# Minibinder variants against a DUF6314 domain-containing protein

The target was a DUF6314 domain-containing protein from Aplanochytrium stocchinoi.

Target sequence: MGDVFKLKQSLFAVLKGQWRFSRRVFHIDGTPMGSVEDAVATFSSPKDSNLECSSSSPNAFASECFNKPKLLYREQGEMIMPNKDRTKLKFYREYLYKFSSDTEADVYFYQPGNESEHLKFFHHVGVNDEGINCTEHLCIADIYKVDMKFLSEEKLSMKWRVKGPQKDYAIETLMVKEKKSNSG

Starting binder: MTKEEAMKELRERAKKGKAISVLIIPDGSPLANFEEGGDSAFVEIEKELVKSKEKLVELLKQAHRMFFGEPSEKVLKQIEEEAEKYIEEVKNQ

Computed backbone of the complex, before any changes:
């Protein structure tokens, strides 16, 4: 059993902010499917929605704490094709994190035009003394399994394995948190 | 924002800029994914990269692979149709 980095802050506090990341996508046999270099990911408060529920909703306890802390995850950058020309395409994708405790979050798919409270559940993330535990996601016949690991409060490794009847590939992402300039 | 407004905005971005904005969906109907809140990703393809239907199909297949793996036959057919439609629209400008 290797060393497990223990967070000194809540999961919400560690994640909140701006991160830079790289990513490799490849078939399980090692064949490259593409990559992402030096892209940006942000966990930010969803200021355009429901931000005032905590201040303008004095009976939040009666609503069963539906004002749980939330972070909108947005990643954006350029994907690099595994061809000779290294063709680049810009992309972005978003997920919504809802935190049920200092150590637990549910992650939901997020799409433009579907910002309702009935977002589709993706997977669960939990942090304990043994590390990060993530639930698997089953999409029809495909199984999504992620292994998340904090290397430090400023470095996060995410390794996805996606397995189905016609696919078997991995996504490896390394995220490094940007430090805010105190002189700025 | 409604799903119809979102799709209209994507089409307008594609017409105004140097790039095509494409919504990539893993499998099934785009409308079903919007209503159910399923997974998706947005990709911008520089118009300079698109010289033929075959090239656009290649780019869309690769983008799909990056997010969702190998496209199903249904998705491949949709990619072919969207690529052909785009090329015809460019020829009519």
């Amino acid at each position: 059993m290797g060393d497990v980095f223990k967070l000194k802050q809540s999961l919400f506090a560690v994640l909140k902010g701006q991160w830079r990341f790289s990513r490799r996508v490849f078939h399980i046999d090692g064949t490259p499917m593409g990559s992402v270099e030096d892209a940006v990911a942000t966990f930010s408060s969803p200021k355009d929605s429901n931000l005032e529920c905590s201040s303008s909703s004095p009976n939040a306890f009666a609503s069963e704490c539906f004002n749980k802390p939330k972070l909108l995850y947005r990643e954006q950058g350029e994907m690099i094709m595994p061809n000779k020309d290294r063709t680049k395409l810009k992309f972005y994708r978003e997920y919504l994190y809802k935190f049920s405790s200092d150590t637990e979050a549910d992650v939901y798919f997020y799409q433009p035009g579907n910002e309702s409270e009935h977002l589709k559940f993706f997977h669960h993330v939990g942090v304990n003394d043994e590390g990060i535990n993530c639930t698997e996601h089953l999409c029809i016949a495909d199984i999504y399994k992620v292994d998340m690991k904090f290397l430090s409060e400023e470095k996060l490794s995410m390794k996805w394995r996606v397995k189905g009847p016609q696919k078997d590939y991995a996504i490896e992402t390394l995220m490094v948190k940007e430090k805010k300039s105190n002189s700025g | 924002m409604t799903k119809e407004e979102a799709m209209k905005e994507l089409r307008e971005r594609a017409k105004k800029g140097k790039a095509i904005s494409v919504l990539i969906i893993p499998d099934g109907s785009p409308l079903a994914n919007f209503e159910e809140g399923g997974d998706s990703a947005f990709v911008e393809i520089e118009k300079e990269l698109v010289k033929s239907k075959e090239k656009l199909v290649e780019l869309l297949k690769q983008a799909h692979r990056m997010f969702f793996g190998e496209p199903s036959e249904k998705v491949l057919k949709q990619i072919e149709e969207e690529a052909e439609k785009y090329i015809e629209e460019v020829k009519n400008q």

All structures and effects reported here were computed rather than measured.

## 1. K16->N/Q62->L

The predicted outcome of K16->N/Q62->L was improved engagement of the target, and both edits were kept. In binder helix 2, Q62 had rested on target M81, while leucine also reached target P82 and N83. Its nonpolar side chain plausibly suited the methionine and proline. Position 16 made no lasting contact either way, but neither edit was tested alone.

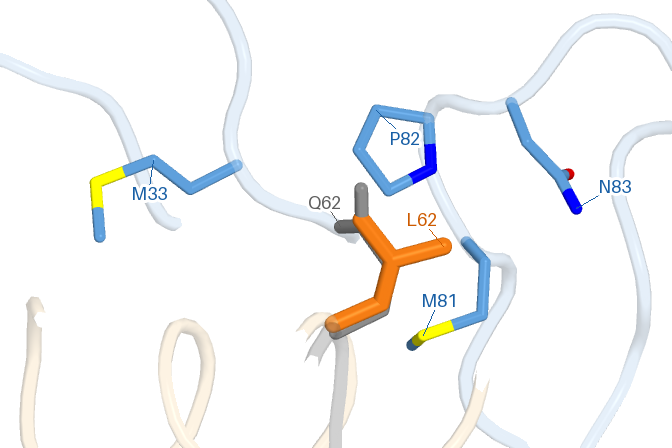
Q62->L beside target M33, M81, P82 and N83, with the old side chain gray, the new one orange and target residues blue. In every panel, a dashed line is a polar contact in that particular model; the text goes by what most predictions agree on, which may be fewer bonds.

## 2. G38->N/R65->H

G38->N/R65->H gave a binder predicted to be about as tight as the best design so far, and was not kept. Loop residue N38 retained the backbone hydrogen bond to target Q111 and added a hydrogen bond to target K120. H65 bonded to target H27 and leaned on target M33, which arginine had only grazed. These extra contacts brought no evident benefit.

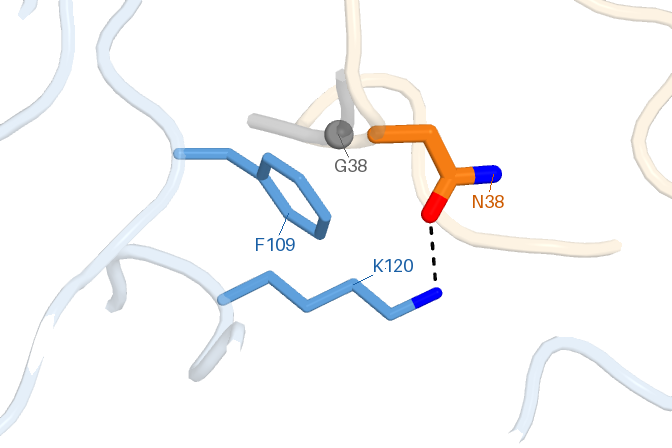
G38->N with target F109 and K120.

## 3. G37->L/F42->W

The binder bearing G37->L/F42->W was expected to engage the target about as tightly as the best design so far, which stayed. L37 gained a backbone hydrogen bond to target Q111 while binder G38 lost one. In binder strand 3, tryptophan preserved phenylalanine's packing and backbone pairing with target Y92.

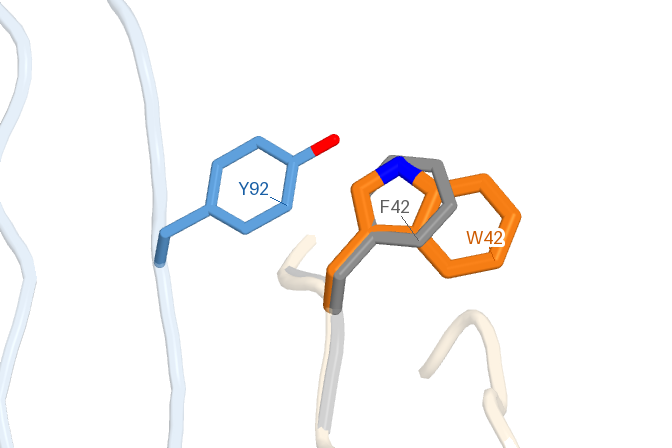
F42->W with target Y92.

## 4. Q78->E

With Q78->E, the modelled association seemed to hold, and the edit was not adopted. Neither side chain at this helix 3 position made steady contact with the target.

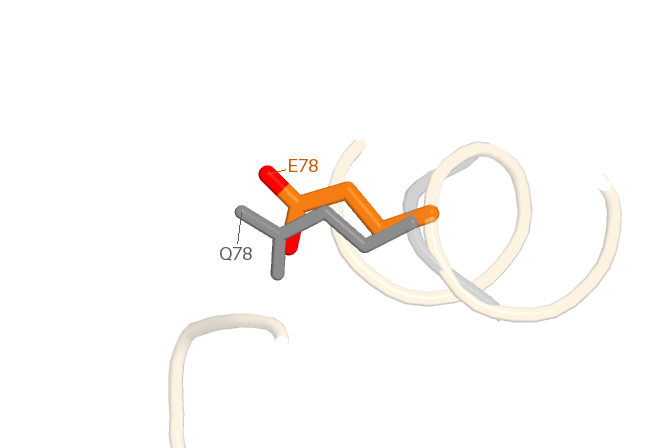
Q78->E, with no target residue near enough to draw.

## 5. L59->Q

The computed outcome of L59->Q was a large loss of engagement, and it was discarded. L59 in helix 2 had lain against target T87. With glutamine, the binder could not be placed reliably, so its new contacts were unknown. A polar amide may have disrupted nonpolar packing at the interface or within the binder.

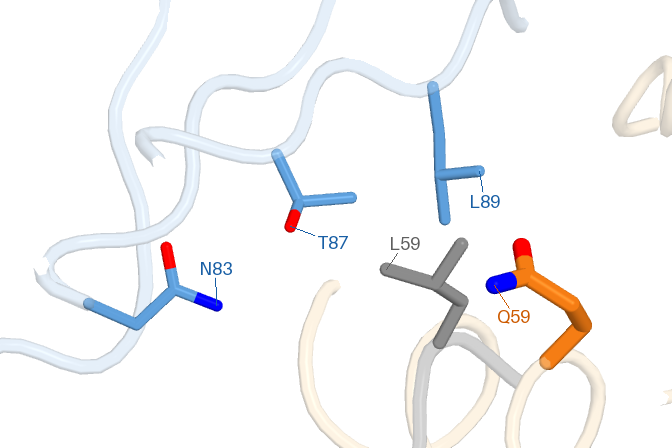
L59->Q with target N83, T87 and L89.

## 6. L62->A/A63->G

L62->A/A63->G produced a binder predicted to be far looser than the best design so far, and was dropped. A62 still touched target M81 but no longer reached P82 or N83, and G63 lost alanine's faint contacts with target M81 and L89. The salt bridge from binder K55 to target D85 also vanished. Reduced nonpolar surface and glycine's tendency to destabilize helices could both have contributed.

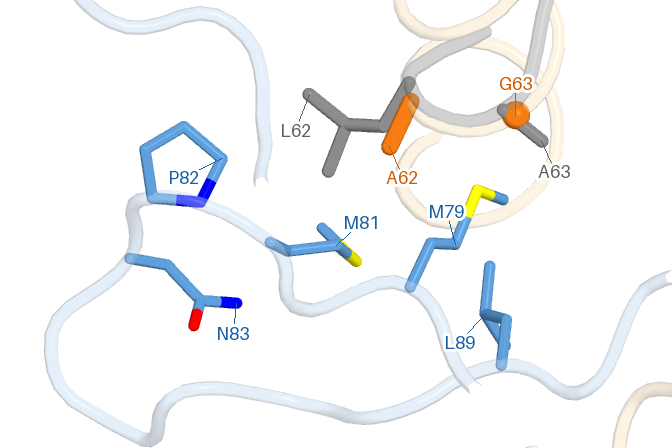
L62->A/A63->G with target M79, M81, P82, N83 and L89.

## 7. A14->S/R65->E

The binder bearing A14->S/R65->E was predicted to engage the target more tightly, and became the best design so far. Position 14 remained without steady contact, and E65, like arginine, only brushed target M33. Binder F42 replaced binder M1 against target P112. These small shifts did not explain the gain or single out either edit.

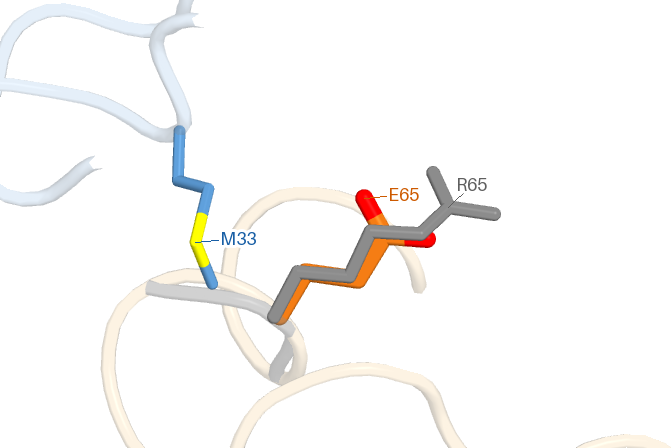
R65->E with target M33.

## 8. Q78->E

With Q78->E, now on the background carrying S14 and E65, the predicted association seemed to improve, and the edit was kept. Position 78 again made no steady contact. Elsewhere, binder P30 and F34 gained backbone hydrogen bonds to target K120 and Q111, respectively, and binder L31 met target F109. Since the same edit had been neutral earlier, any effect was probably indirect and dependent on background.

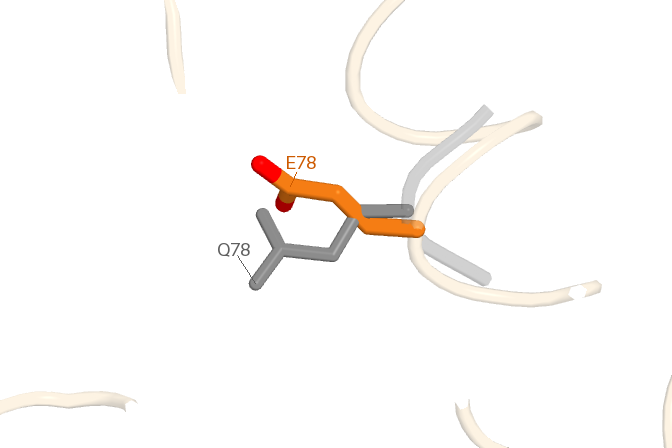
Q78->E, with no target residue within drawing range.

## 9. E65->W/M66->I

The predicted outcome of E65->W/M66->I was a large loss, and the pair was rejected. M66 in helix 2 had spread across target V25, M33, G34, S35, M79 and M81, whereas isoleucine touched only M79. W65 did settle against target M33. Shorter, branched isoleucine probably lacked methionine's flexible reach, although tryptophan may have shared responsibility.

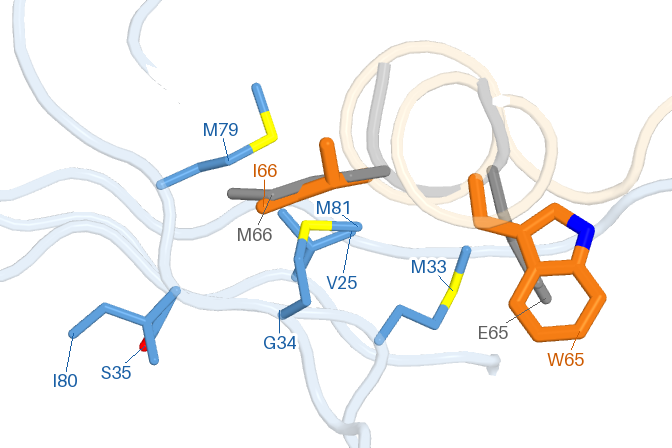
E65->W/M66->I with target V25, M33, G34, S35, M79, I80 and M81.

## 10. F68->W

F68->W yielded a binder predicted to be looser than the best design so far, so phenylalanine stayed. This helix 2 position retained its backbone hydrogen bond to target K167, but binder M66 lost touch with target M33. The larger ring may have nudged the helix.

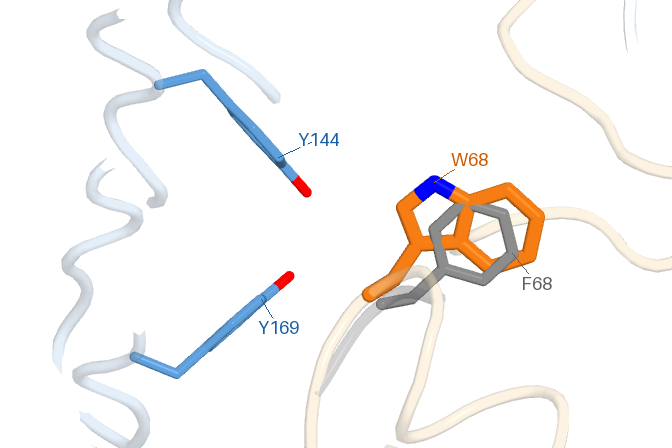
F68->W with target Y144 and Y169.

## 11. M66->E

The binder bearing M66->E was expected to engage the target less tightly than the best design so far, and was set aside. Glutamate still met target V25, G34 and M79 and hydrogen-bonded to the backbone of S35, but lost M33 and M81. One hydrogen bond apparently could not repay lost packing and a charge placed among nonpolar residues.

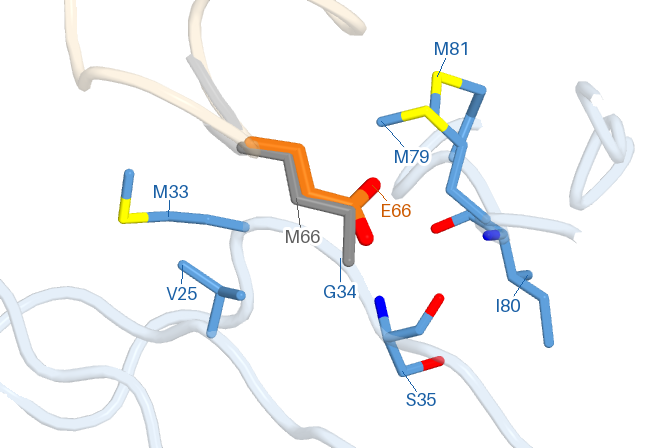
M66->E with target V25, M33, G34, S35, M79, I80 and M81.

## 12. E70->N

With E70->N, the computed association seemed unchanged, and the edit was not kept. In the loop after helix 2, asparagine hydrogen-bonded to the backbone of target Q166, which glutamate had only skimmed. Meanwhile, binder P30, L31 and F34 lost the contacts gained in variant 8.

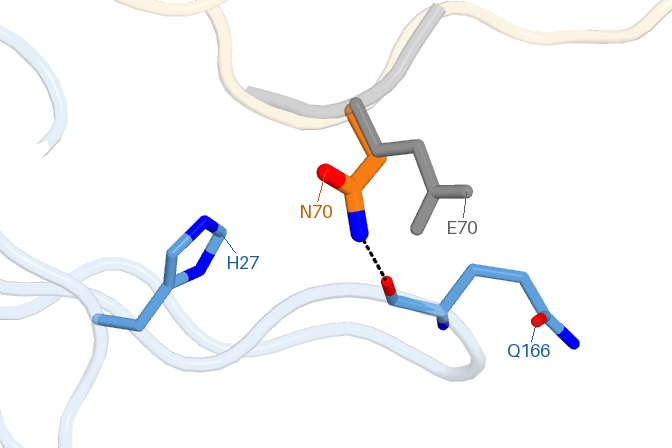
E70->N with target H27 and Q166.

## 13. G38->Q/E44->D

The modelled outcome of G38->Q/E44->D was a loss of engagement, and both edits were discarded. Q38 made a backbone hydrogen bond to target Q111, which glycine now only grazed, and D44 preserved strand 3's backbone pairing with target K90. The contacts of binder P30, L31 and F34 disappeared, but that had also happened in neutral variant 12, so the cause remained unclear.

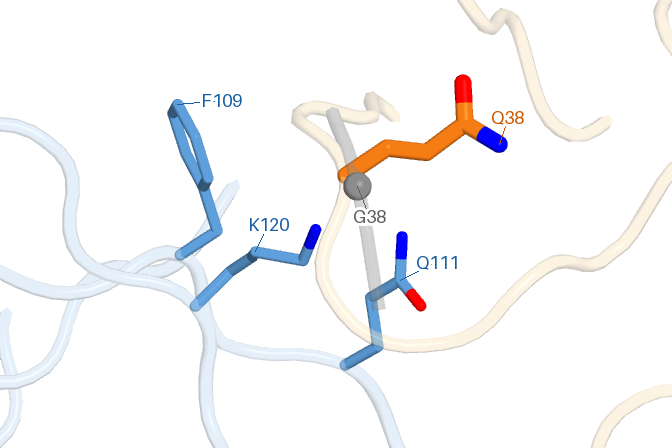
G38->Q with target F109, Q111 and K120.

## 14. N33->I

N33->I gave a binder predicted to be tighter than the best design so far, and was carried forward. N33 in strand 2 had brushed target K120, while isoleucine made no steady contact. Binder P30, L31 and F34 lost their contacts, but helix 1 engaged: binder M7 met target Y92, and binder R11 formed a salt bridge with target E94 and lay against P112. Isoleucine favors strands and may have helped indirectly by settling the binder's fold.

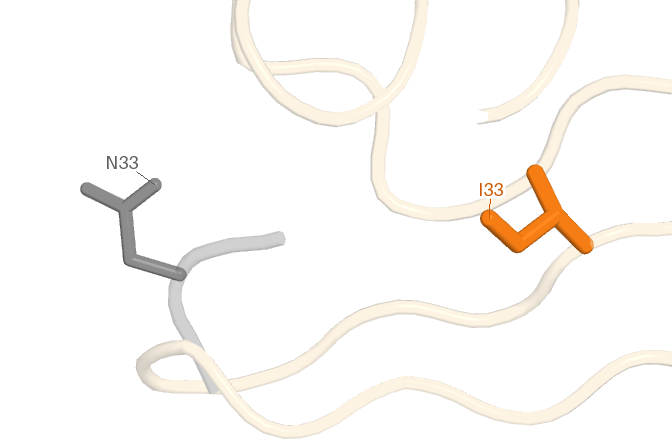
N33->I, with the old binder laid onto the new pose and no target residue near enough to draw.

## 15. F42->Y/F67->V

The binder bearing F42->Y/F67->V was predicted to engage the target about as tightly as the best design so far, and did not replace it. Tyrosine maintained the pairing and packing with target Y92. V67 only skimmed target M79 and R93, which phenylalanine had rested on. New hydrogen bonds from binder K3 and E44 to target Y92 may have offset this.

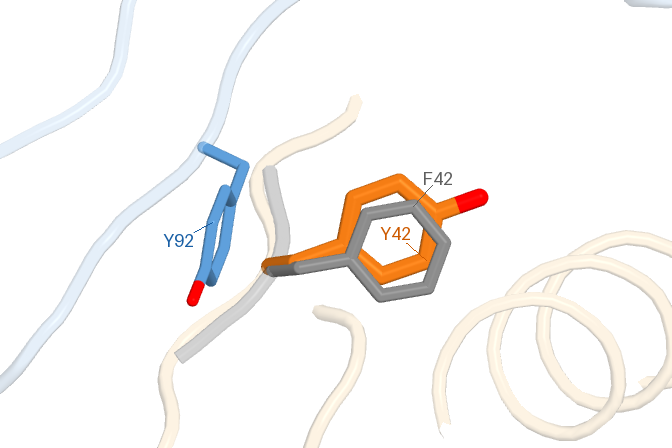
F42->Y with target Y92.

## 16. K15->H

With K15->H, the predicted association seemed to hold, and lysine stayed. In helix 1, K15 had made only glancing contact with target Q111, so histidine's lack of steady contact apparently cost little.

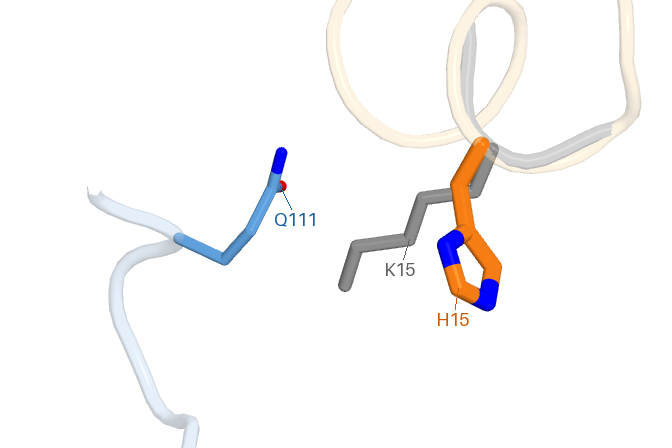
K15->H with target Q111.

## 17. I45->M

The computed outcome of I45->M was essentially no change, and it was not adopted. Both side chains at this strand 3 position lay against target L89, suggesting that either nonpolar shape suited it.

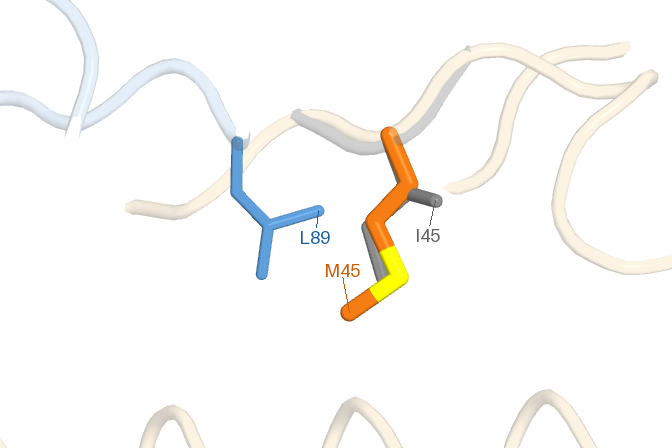
I45->M with target L89.

## 18. E36->M

E36->M left a binder predicted to be about as tight as the best design so far, and was not kept. E36 in strand 2 had formed a salt bridge with target K167 while sitting near negatively charged target D142. Methionine removed both attraction and repulsion, which may have cancelled, and only grazed target C139, I140 and K167.

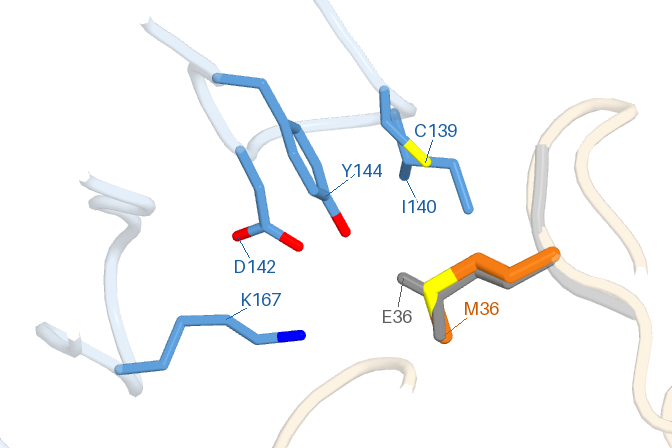
E36->M with target C139, I140, D142, Y144 and K167.

## The final design and what the predictions favor

The overall best was variant 14, carrying A14->S/K16->N/N33->I/Q62->L/R65->E/Q78->E. Its interface was modelled with confidence, and it was predicted to engage the target far better than the starting binder.

Final binder: MTKEEAMKELRERSKNGKAISVLIIPDGSPLAIFEEGGDSAFVEIEKELVKSKEKLVELLKLAHEMFFGEPSEKVLKEIEEEAEKYIEEVKNQ

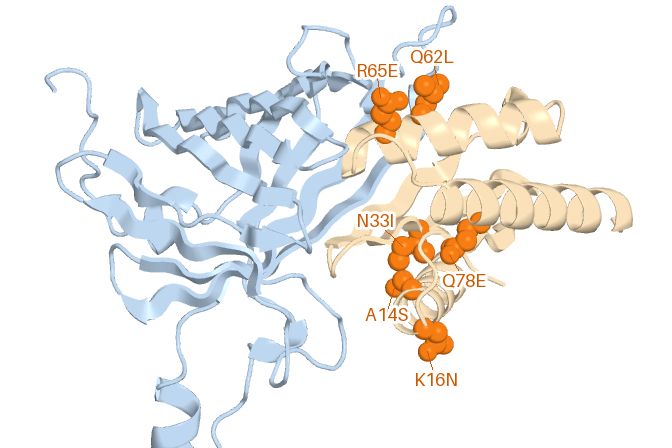
The whole final complex, with the target pale blue, the binder pale orange and side chains differing from the start as orange spheres.

The predictions favored nonpolar side chains along binder helix 2: leucine at 59 against target T87, leucine at 62 against target M81, P82 and N83, and long, flexible methionine at 66 across target V25, G34, S35 and M79. They also favored isoleucine at binder position 33, probably for an indirect reason.

Binder strand 3 paired with target K90 and Y92 through its backbone, tolerating different aromatics at 42 and either isoleucine or methionine at 45. The final model added salt bridges from binder R11, E36, D39 and K55 to target E94, K167, R93 and D85, respectively, although the E36 bridge appeared dispensable.

The predictions argued against glutamine at binder position 59, glutamate at 66 and tryptophan at 68, and against the pairs L62->A/A63->G, E65->W/M66->I and G38->Q/E44->D. Overall, they favored preserving the packing of helix 2 over adding peripheral hydrogen bonds.